# Fitting a minibinder to a death-on-curing family toxin

This site asks a binder to cover large aromatic and aliphatic side chains while accommodating the charged residues around them. Burying nonpolar surface is generally favorable, but a polar group that loses its water needs a new partner. The site spans helices, short strands and loops of a type II toxin-antitoxin system death-on-curing family toxin from Microbacteriaceae. Every structure and outcome here is computed, and none rests on a binding measurement.

Target sequence: MIVRYLDFETICLINERFCGQGAGVRDRNGVRSVALRPQATWEGADLFPRVVDKAAAYLHGFATTQYFRDGNKRTSFLCATVFIEGNDLIFDGPTIDEAEAFLLSVAAKERSIADVALWLDRYSFGRRAWKRLQAWQDLEDYGHL

Starting binder: SSKKRKKAIRAILSIVDVADFFDVLEEFKDHFQYNPGALKLIKEAKKKIKKAAKKFKKAKKEKGGDEKAFEFLKKMIATLADLVKKIKALN

Computed backbone of the complex, before any changes:
């Protein structure tokens, strides 16, 4: 399966959309480094083998740094979720409060990339499996008419 | 209303394949293969779905058993929905 990575320009657009006039790149090389990290290999194997592992590299990389002038935590979360949903998963997320609390803990450097991957994993589901469940729930509702 | 509901149930039963529930459980198992808590929950859900699937198949063969079969179908759906809820709650 071909993984669809976020490029530098897409990541910057995500930041600009959510921070407006106060957004922008503080450290261009830093943003570029995080953008490339999910596809890193070691001895011919992916350092981040699953989609959620790769998403965690985006989230951790942007949440633990100040490579953007503003919106680093929000950008980190959006990059991770956009990447997950671009790669054949459904992210059916935590509440806004749960996400904010977790992101604060990542920004405080209390969470490893592996911790982030586990957190993202719990809210990520195969698109086919998810659609089947949704379809069955719709059929159940039809049967109550 | 009762006539309309019975017709809807019969239509639902004609298109539902119990094997698809086990396919979803296998997809979850593969996806969560590195999450021991999720794997335990999937195993428990599979046990419940196996039991409900047996009763579903039996009810579907019975004369007038469509409403009973629909109740077991609802149990299988609810078990999967509950599994998703429980996986999200792992911490």
């Amino acid at each position: 399966m071909i993984v669809r990575y976020l490029d530098f320009e897409t990541i910057c657009l995500i930041n600009e959309r959510f921070c407006g006039q106060g957004a922008g790149v503080r450290d261009r090389n830093g943003v570029r480094s995080v953008a490339l990290r999910p596809q890193a290999t070691w001895e011919g194997a992916d350092l981040f083998p699953r989609v959620v592992d790769k998403a965690a590299a985006y989230l951790h990389g942007f949440a633990t740094t100040q490579y953007f002038r503003d919106g680093n935590k929000r950008t980190s979360f959006l990059c991770a979720t956009v990447f997950i949903e671009g790669n054949d998963l459904i992210f059916d997320g935590p509440t806004i409060d749960e996400a904010e609390a977790f992101l604060l803990s990542v920004a405080a450097k209390e969470r490893s990339i592996a911790d982030v991957a586990l957190w993202l994993d719990r809210y990520s589901f195969g698109r086919r499996a998810w659609k089947r469940l949704q379809a069955w729930q719709d059929l159940e509702d039809y049967g109550h008419l | 209303s009762s006539k309309k509901r019975k017709k809807a149930i019969r239509a639902i039963l004609s298109i539902v394949d119990v094997a698809d529930f086990f396919d979803v459980l296998e997809e979850f198992k593969d996806h969560f293969q590195y999450n021991p808590g999720a794997l335990k929950l999937i195993k428990e859900a599979k046990k419940k779905i196996k039991k409900a699937a047996k009763k579903f198949k039996k009810a579907k063969k019975e004369k007038g058993g469509d409403e009973k079969a629909f109740e077991f179908l609802k149990k299988m759906i609810a078990t999967l929905a509950d599994l998703v809820k429980k996986i999200k709650a792992l911490n």

The binder has 91 residues, so higher numbers always belong to the target, and lower ones to the binder unless labelled otherwise. Its helix 1 lies against target L139, Y142 and G143, while helices 2 and 4 both reach W136 and F125. Each candidate is made from, and compared with, the best design so far, called the parent.

## 1. V16→K

With V16→K, the candidate comes out far behind in the prediction. This loop valine only grazes target L139. Lysine rests against both W136 and L139, while neighboring I15 loses its contact with L139. Bringing a charge to these nonpolar side chains probably costs more than the added contact returns.

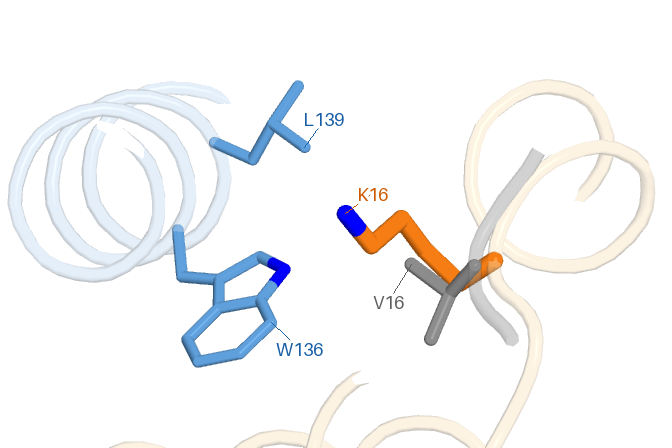
V16→K beside target W136 and L139, with the old side chain in gray, the new in orange and target residues in blue. In every panel, a dashed line is a polar contact in that particular model; the text goes by what most predictions agree on, which may be fewer bonds.

## 2. I12→L and F28→Y

The pairing of I12→L with F28→Y is far inferior by the score. In helix 1, leucine keeps the contact with target L139 but gives up Y142. In helix 2, tyrosine keeps A129 but gives up F125. Binder D23 also loses its salt bridge to R132, although L80 gains L133. Each edit sheds an aromatic partner, and neither can be blamed alone.

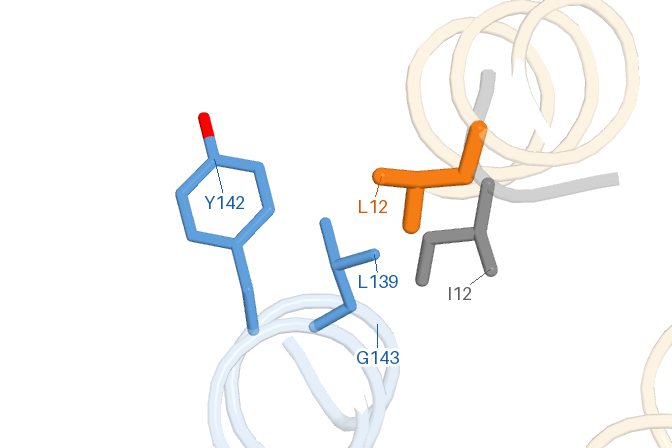
I12→L with target L139, Y142 and G143.

## 3. F32→Y

F32→Y leaves the candidate behind the parent in the prediction. Either ring at this helix 2 position lies against target D121 and F125, and tyrosine adds a hydrogen bond to the S124 backbone. However, binder F28 loses contact with F125. The longer side chain may make its bond at the expense of the surrounding fit.

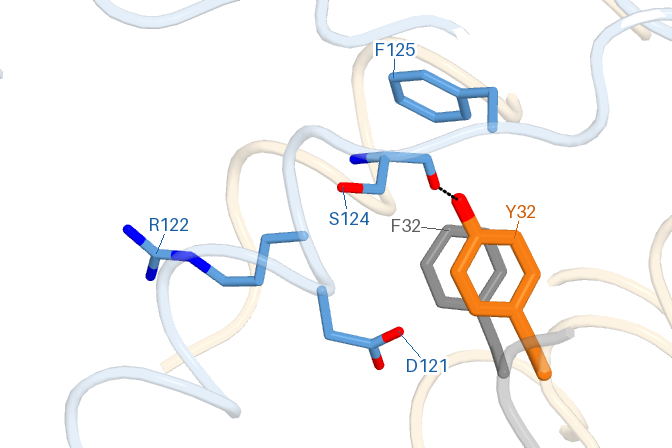
F32→Y among target D121, R122, S124 and F125.

## 4. K74→A

The K74→A candidate is about level by the score and is not kept. In helix 4, lysine touches target E140 and H144, whereas alanine reaches only E140. Binder F70 picks up H144 and L80 picks up L133, which may offset the loss.

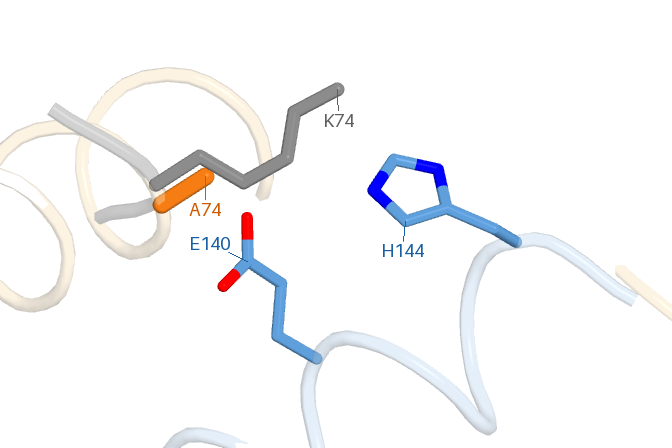
K74→A near target E140 and H144.

## 5. D23→E

D23→E makes no appreciable difference to the prediction, so D23 stays. Both acids form a salt bridge from helix 2 to target R132. The flexible arginine can apparently accommodate the extra methylene.

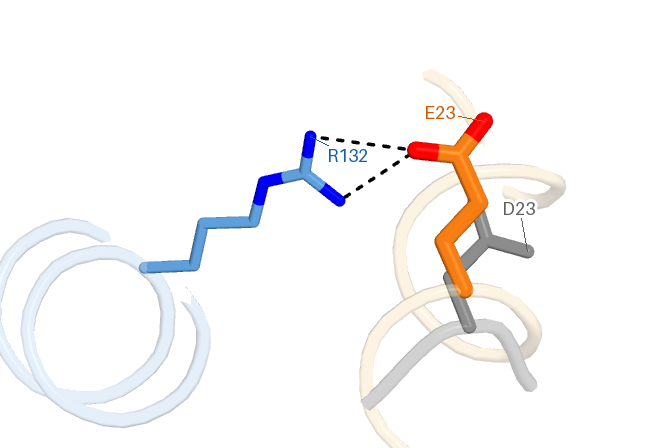
D23→E beside target R132.

## 6. I9→L and K88→N

Together, I9→L and K88→N come out far behind in the prediction. In the parent, I9 of helix 1 merely brushes target G143. K88 of helix 4 lies against D92, Y123 and F125, forms a salt bridge with D92, and hydrogen-bonds to R122 through its own backbone.

The candidate cannot be placed reliably on the target, so its contacts are unknown. Short, neutral asparagine cannot supply that salt bridge, which makes it a plausible cause, but the two edits are not separated.

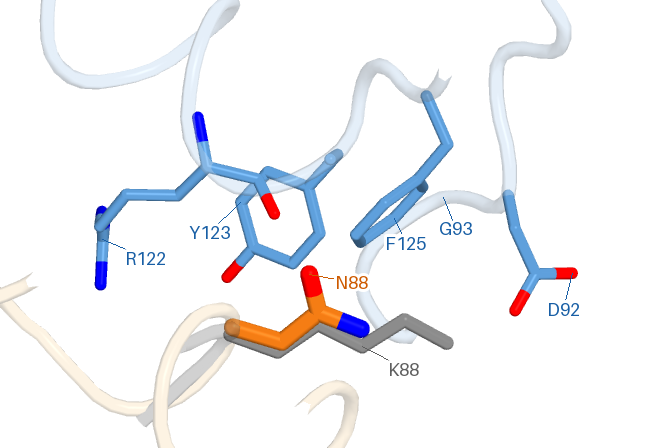
K88→N, with the candidate laid onto the parent's pose, near target D92, G93, R122, Y123 and F125.

## 7. L73→F

With L73→F, the candidate comes out ahead in the prediction and becomes the parent. Leucine in helix 4 has no consistent target contact, but phenylalanine reaches W136 and L139. Binder I77 gains E140 and L80 gains L133, while the D23 salt bridge to R132 is lost. The broad ring probably fills nonpolar space that leucine leaves open.

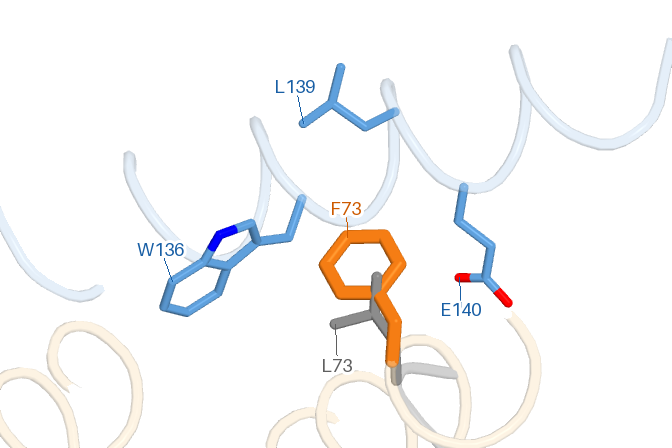
L73→F with target W136, L139 and E140.

## 8. N91→Q

N91→Q roughly ties with the parent by the score and is set aside. The binder's terminal residue only skims target R122 in either form, so lengthening the amide side chain finds no new partner.

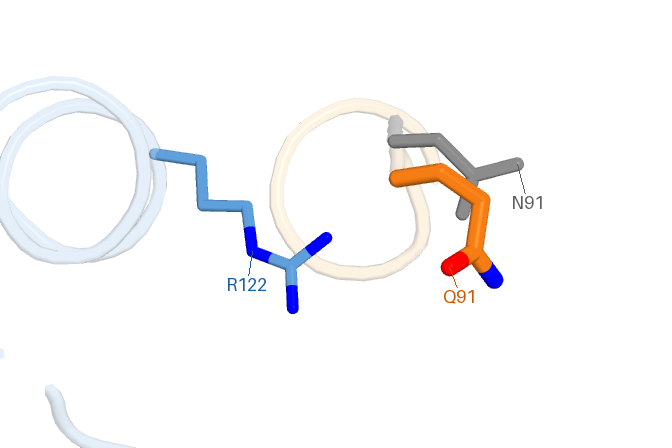
N91→Q near target R122.

## 9. F21→R

F21→R proves far inferior by the score. The helix 2 residue still meets target W136, and contacts even appear elsewhere: binder E27 with R128, F73 with E140, and I77 with Q137. These gains do not explain the result. A reasonable inference is that arginine pays heavily for shedding water in a place suited to a neutral aromatic ring.

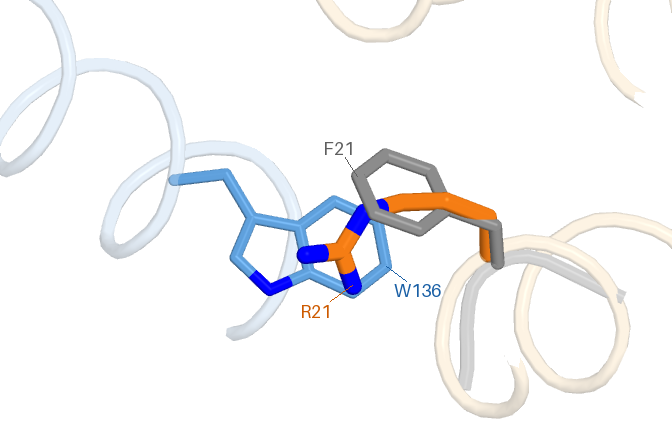
F21→R beside target W136.

## 10. I9→S

The prediction puts I9→S behind the parent. Both side chains make only glancing contact with target G143, yet binder I12 loses Y142, F70 loses E140, and F73 loses L139. Isoleucine may brace helix 1 within the binder's fold in a way that small, polar serine cannot.

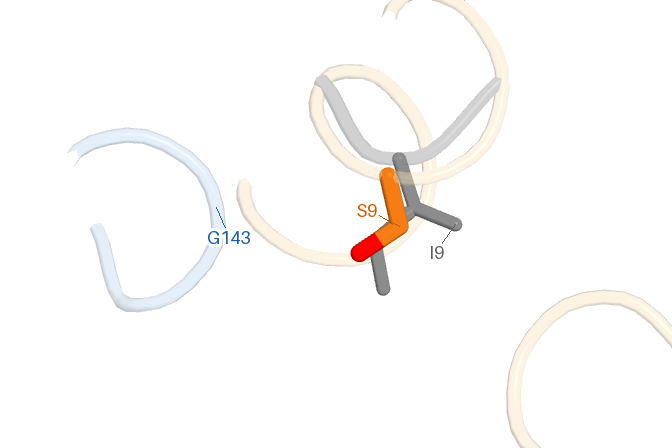
I9→S near target G143.

## 11. F21→W

F21→W comes out about even in the prediction, and F21 is retained. Tryptophan preserves the contact with target W136, and binder F73 adds E140. Set beside the arginine result, this suggests that neutral aromatic character matters more here than exact ring size.

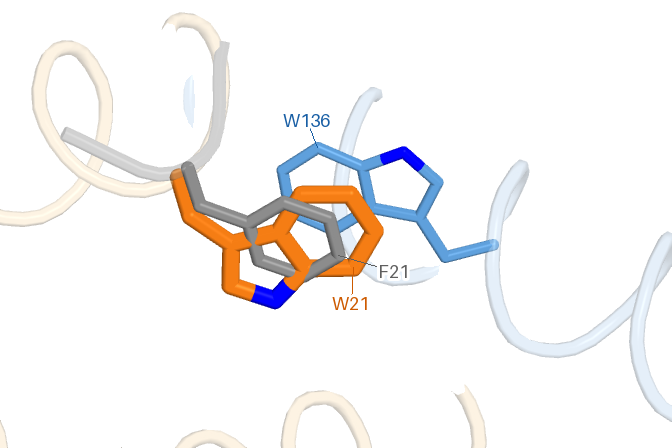
F21→W beside target W136.

## 12. K74→A

Tried on the parent carrying F73, K74→A is again about level by the score and is not adopted. Alanine keeps target E140 and loses H144, while binder I87 loses R122. Similar outcomes in two backgrounds suggest that this lysine's reach and charge contribute little overall.

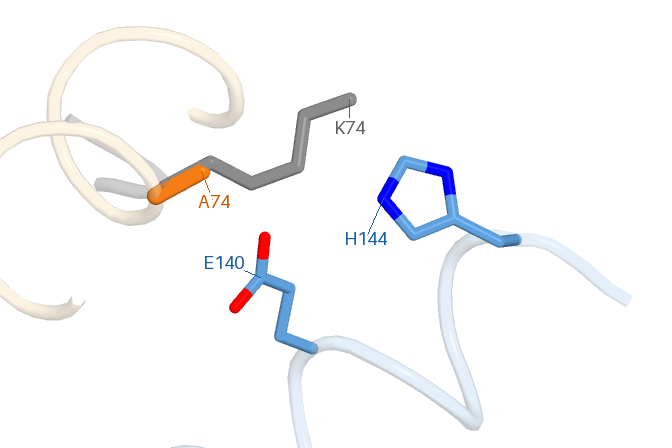
K74→A with target E140 and H144.

## 13. F73→V

The F73→V candidate is inferior by the score. Valine loses the ring's contacts with target W136 and L139 and finds no lasting replacement. Binder F70 and I77 lose E140 and L80 loses L133, although I77 gains Q137. Like leucine, valine seems too short to bridge the gap to the target.

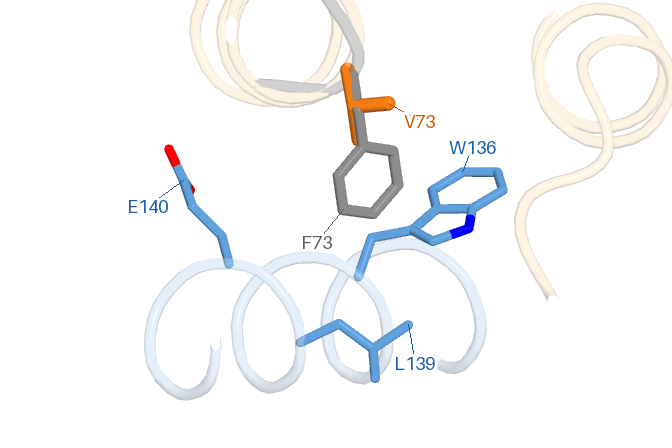
F73→V with target W136, L139 and E140.

## 14. F28→L and F32→Y

Combining F28→L with F32→Y puts the candidate far behind in the prediction. In this parent, F28 touches target A129, and F32 touches D121 and F125. No dependable arrangement of the new complex emerges for comparison. Tyrosine alone is unfavorable in candidate 3, and removing the neighboring ring may compound the problem, but F28→L is not tested alone.

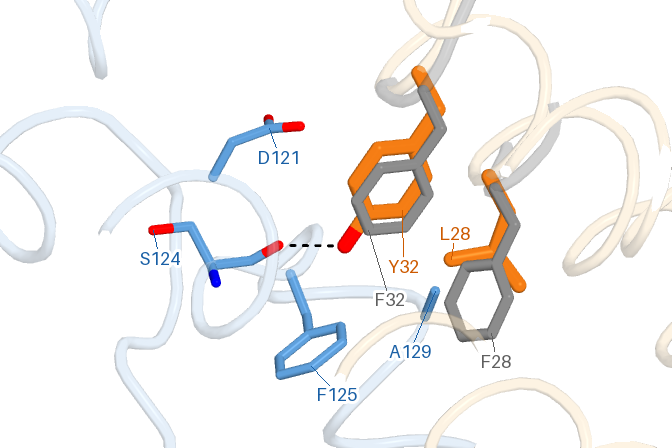
F32→Y and F28→L with target D121, S124, F125 and A129.

## 15. F32→H

F32→H is superior by the score and joins F73 in the parent. Histidine keeps the contacts with target D121 and F125, and adds hydrogen bonds to the D121 side chain and the backbones of D121 and S124. Binder L90 also settles against R122.

Histidine's compact ring can both donate and accept hydrogen bonds. It probably satisfies polar groups that phenylalanine cannot, without the extra length of tyrosine.

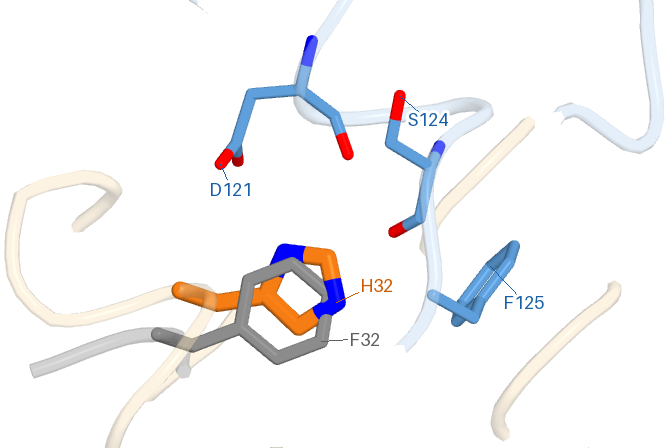
F32→H among target D121, S124 and F125.

## 16. D20→V

D20→V falls behind in the prediction. In this parent, D20 of helix 2 touches target W136 and forms a salt bridge with R132. Valine touches both but cannot pair with the charge. Binder H32 also loses its bond to the D121 backbone, and F73 loses L139. Nonpolar contact appears to be a poor substitute for the ion pair.

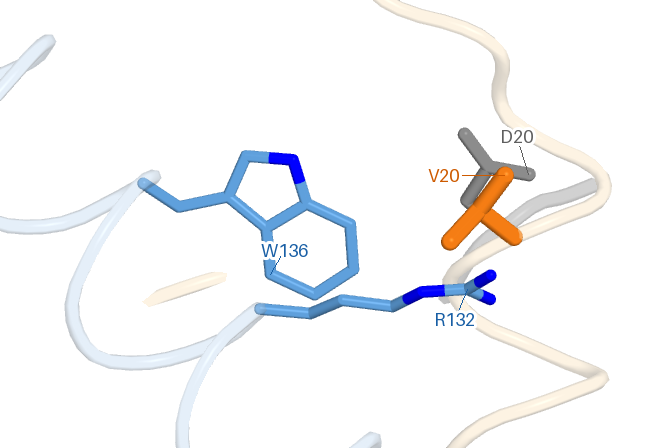
D20→V beside target R132 and W136.

## 17. E71→Q

With E71→Q, the prediction is essentially unchanged, and so is the parent. Neither residue at this helix 4 position has a persistent target contact, which may be why removing the charge matters so little.

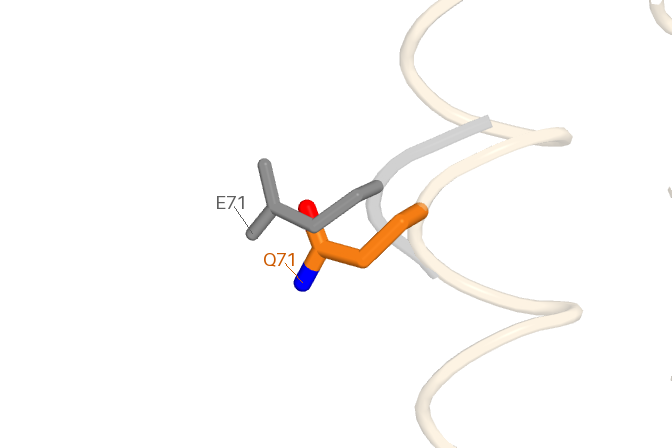
E71→Q, with no target residue close enough to be drawn.

## 18. D82→N

D82→N is on a par with the parent by the score and is not carried forward. Neither the acid nor the amide engages the target steadily from this part of helix 4. Binder E27 gains a contact with G126, without evident benefit.

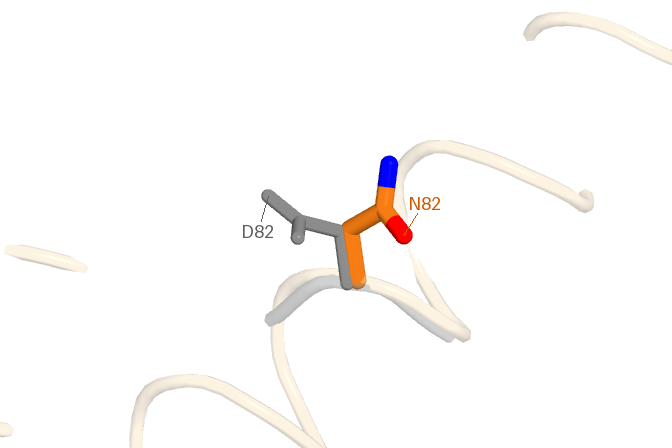
D82→N, with no target residue near enough to show.

## 19. A11→E and Y34→K

The candidate with A11→E and Y34→K comes out ahead in the prediction, and both edits are kept. In helix 1, alanine has no regular target contact, whereas glutamate hydrogen-bonds to Y142. In the loop after helix 2, lysine touches target R50 as tyrosine does, but brings like charges close together. The new hydrogen bond may outweigh that repulsion, though neither edit can be credited separately.

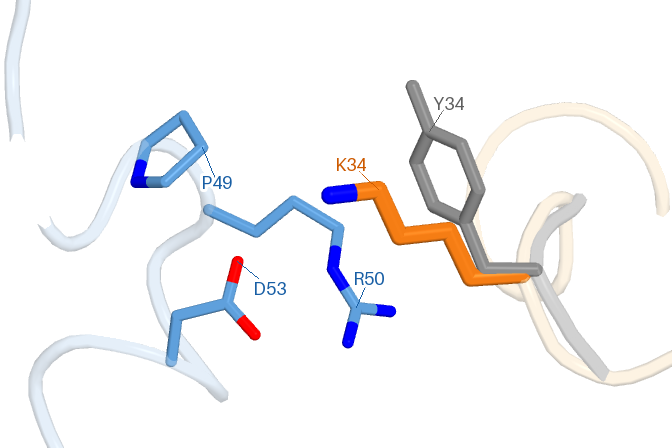
Y34→K near target P49, R50 and D53.

## The resulting design

Candidate 19 is the overall best, carrying A11→E, F32→H, Y34→K and L73→F. It comes out far ahead of the starting design in the prediction, and its interface is modelled with confidence.

Its sequence: SSKKRKKAIREILSIVDVADFFDVLEEFKDHHQKNPGALKLIKEAKKKIKKAAKKFKKAKKEKGGDEKAFEFFKKMIATLADLVKKIKALN

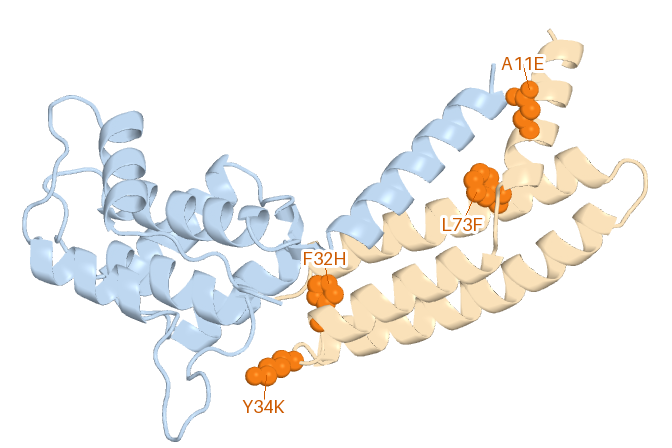
The whole final complex, with the target in pale blue, the binder in pale orange and side chains that differ from the start as orange spheres.

## What this target wants from a binder

The predictions favor a nonpolar cover over target W136 and L139. Binder F21, V24, I77 and L80 meet W136, I12 and I15 meet L139, and F73 spans both. Position 73 does better with phenylalanine than with leucine or valine, and position 21 accepts phenylalanine or tryptophan. Positive side chains at 16 or 21 are strongly disfavored.

Around target D121, S124 and F125, the predictions favor compact, hydrogen-bonding histidine at binder position 32 over phenylalanine, and phenylalanine over tyrosine. They also favor an acid at 20, facing R132, and isoleucine over serine at 9, probably for internal support.

Keeping I12, F28 and K88, with its salt bridge to target D92, is the cautious choice, although that evidence comes from paired edits. E11 and K34 are likewise supported only as a pair. Positions 23, 71, 74, 82 and 91 tolerate the edits tried. Overall, the predictions favor filling the nonpolar patch and giving polar groups well-fitted partners, while avoiding edits that gain a contact by burying a charge or disturbing a neighbor.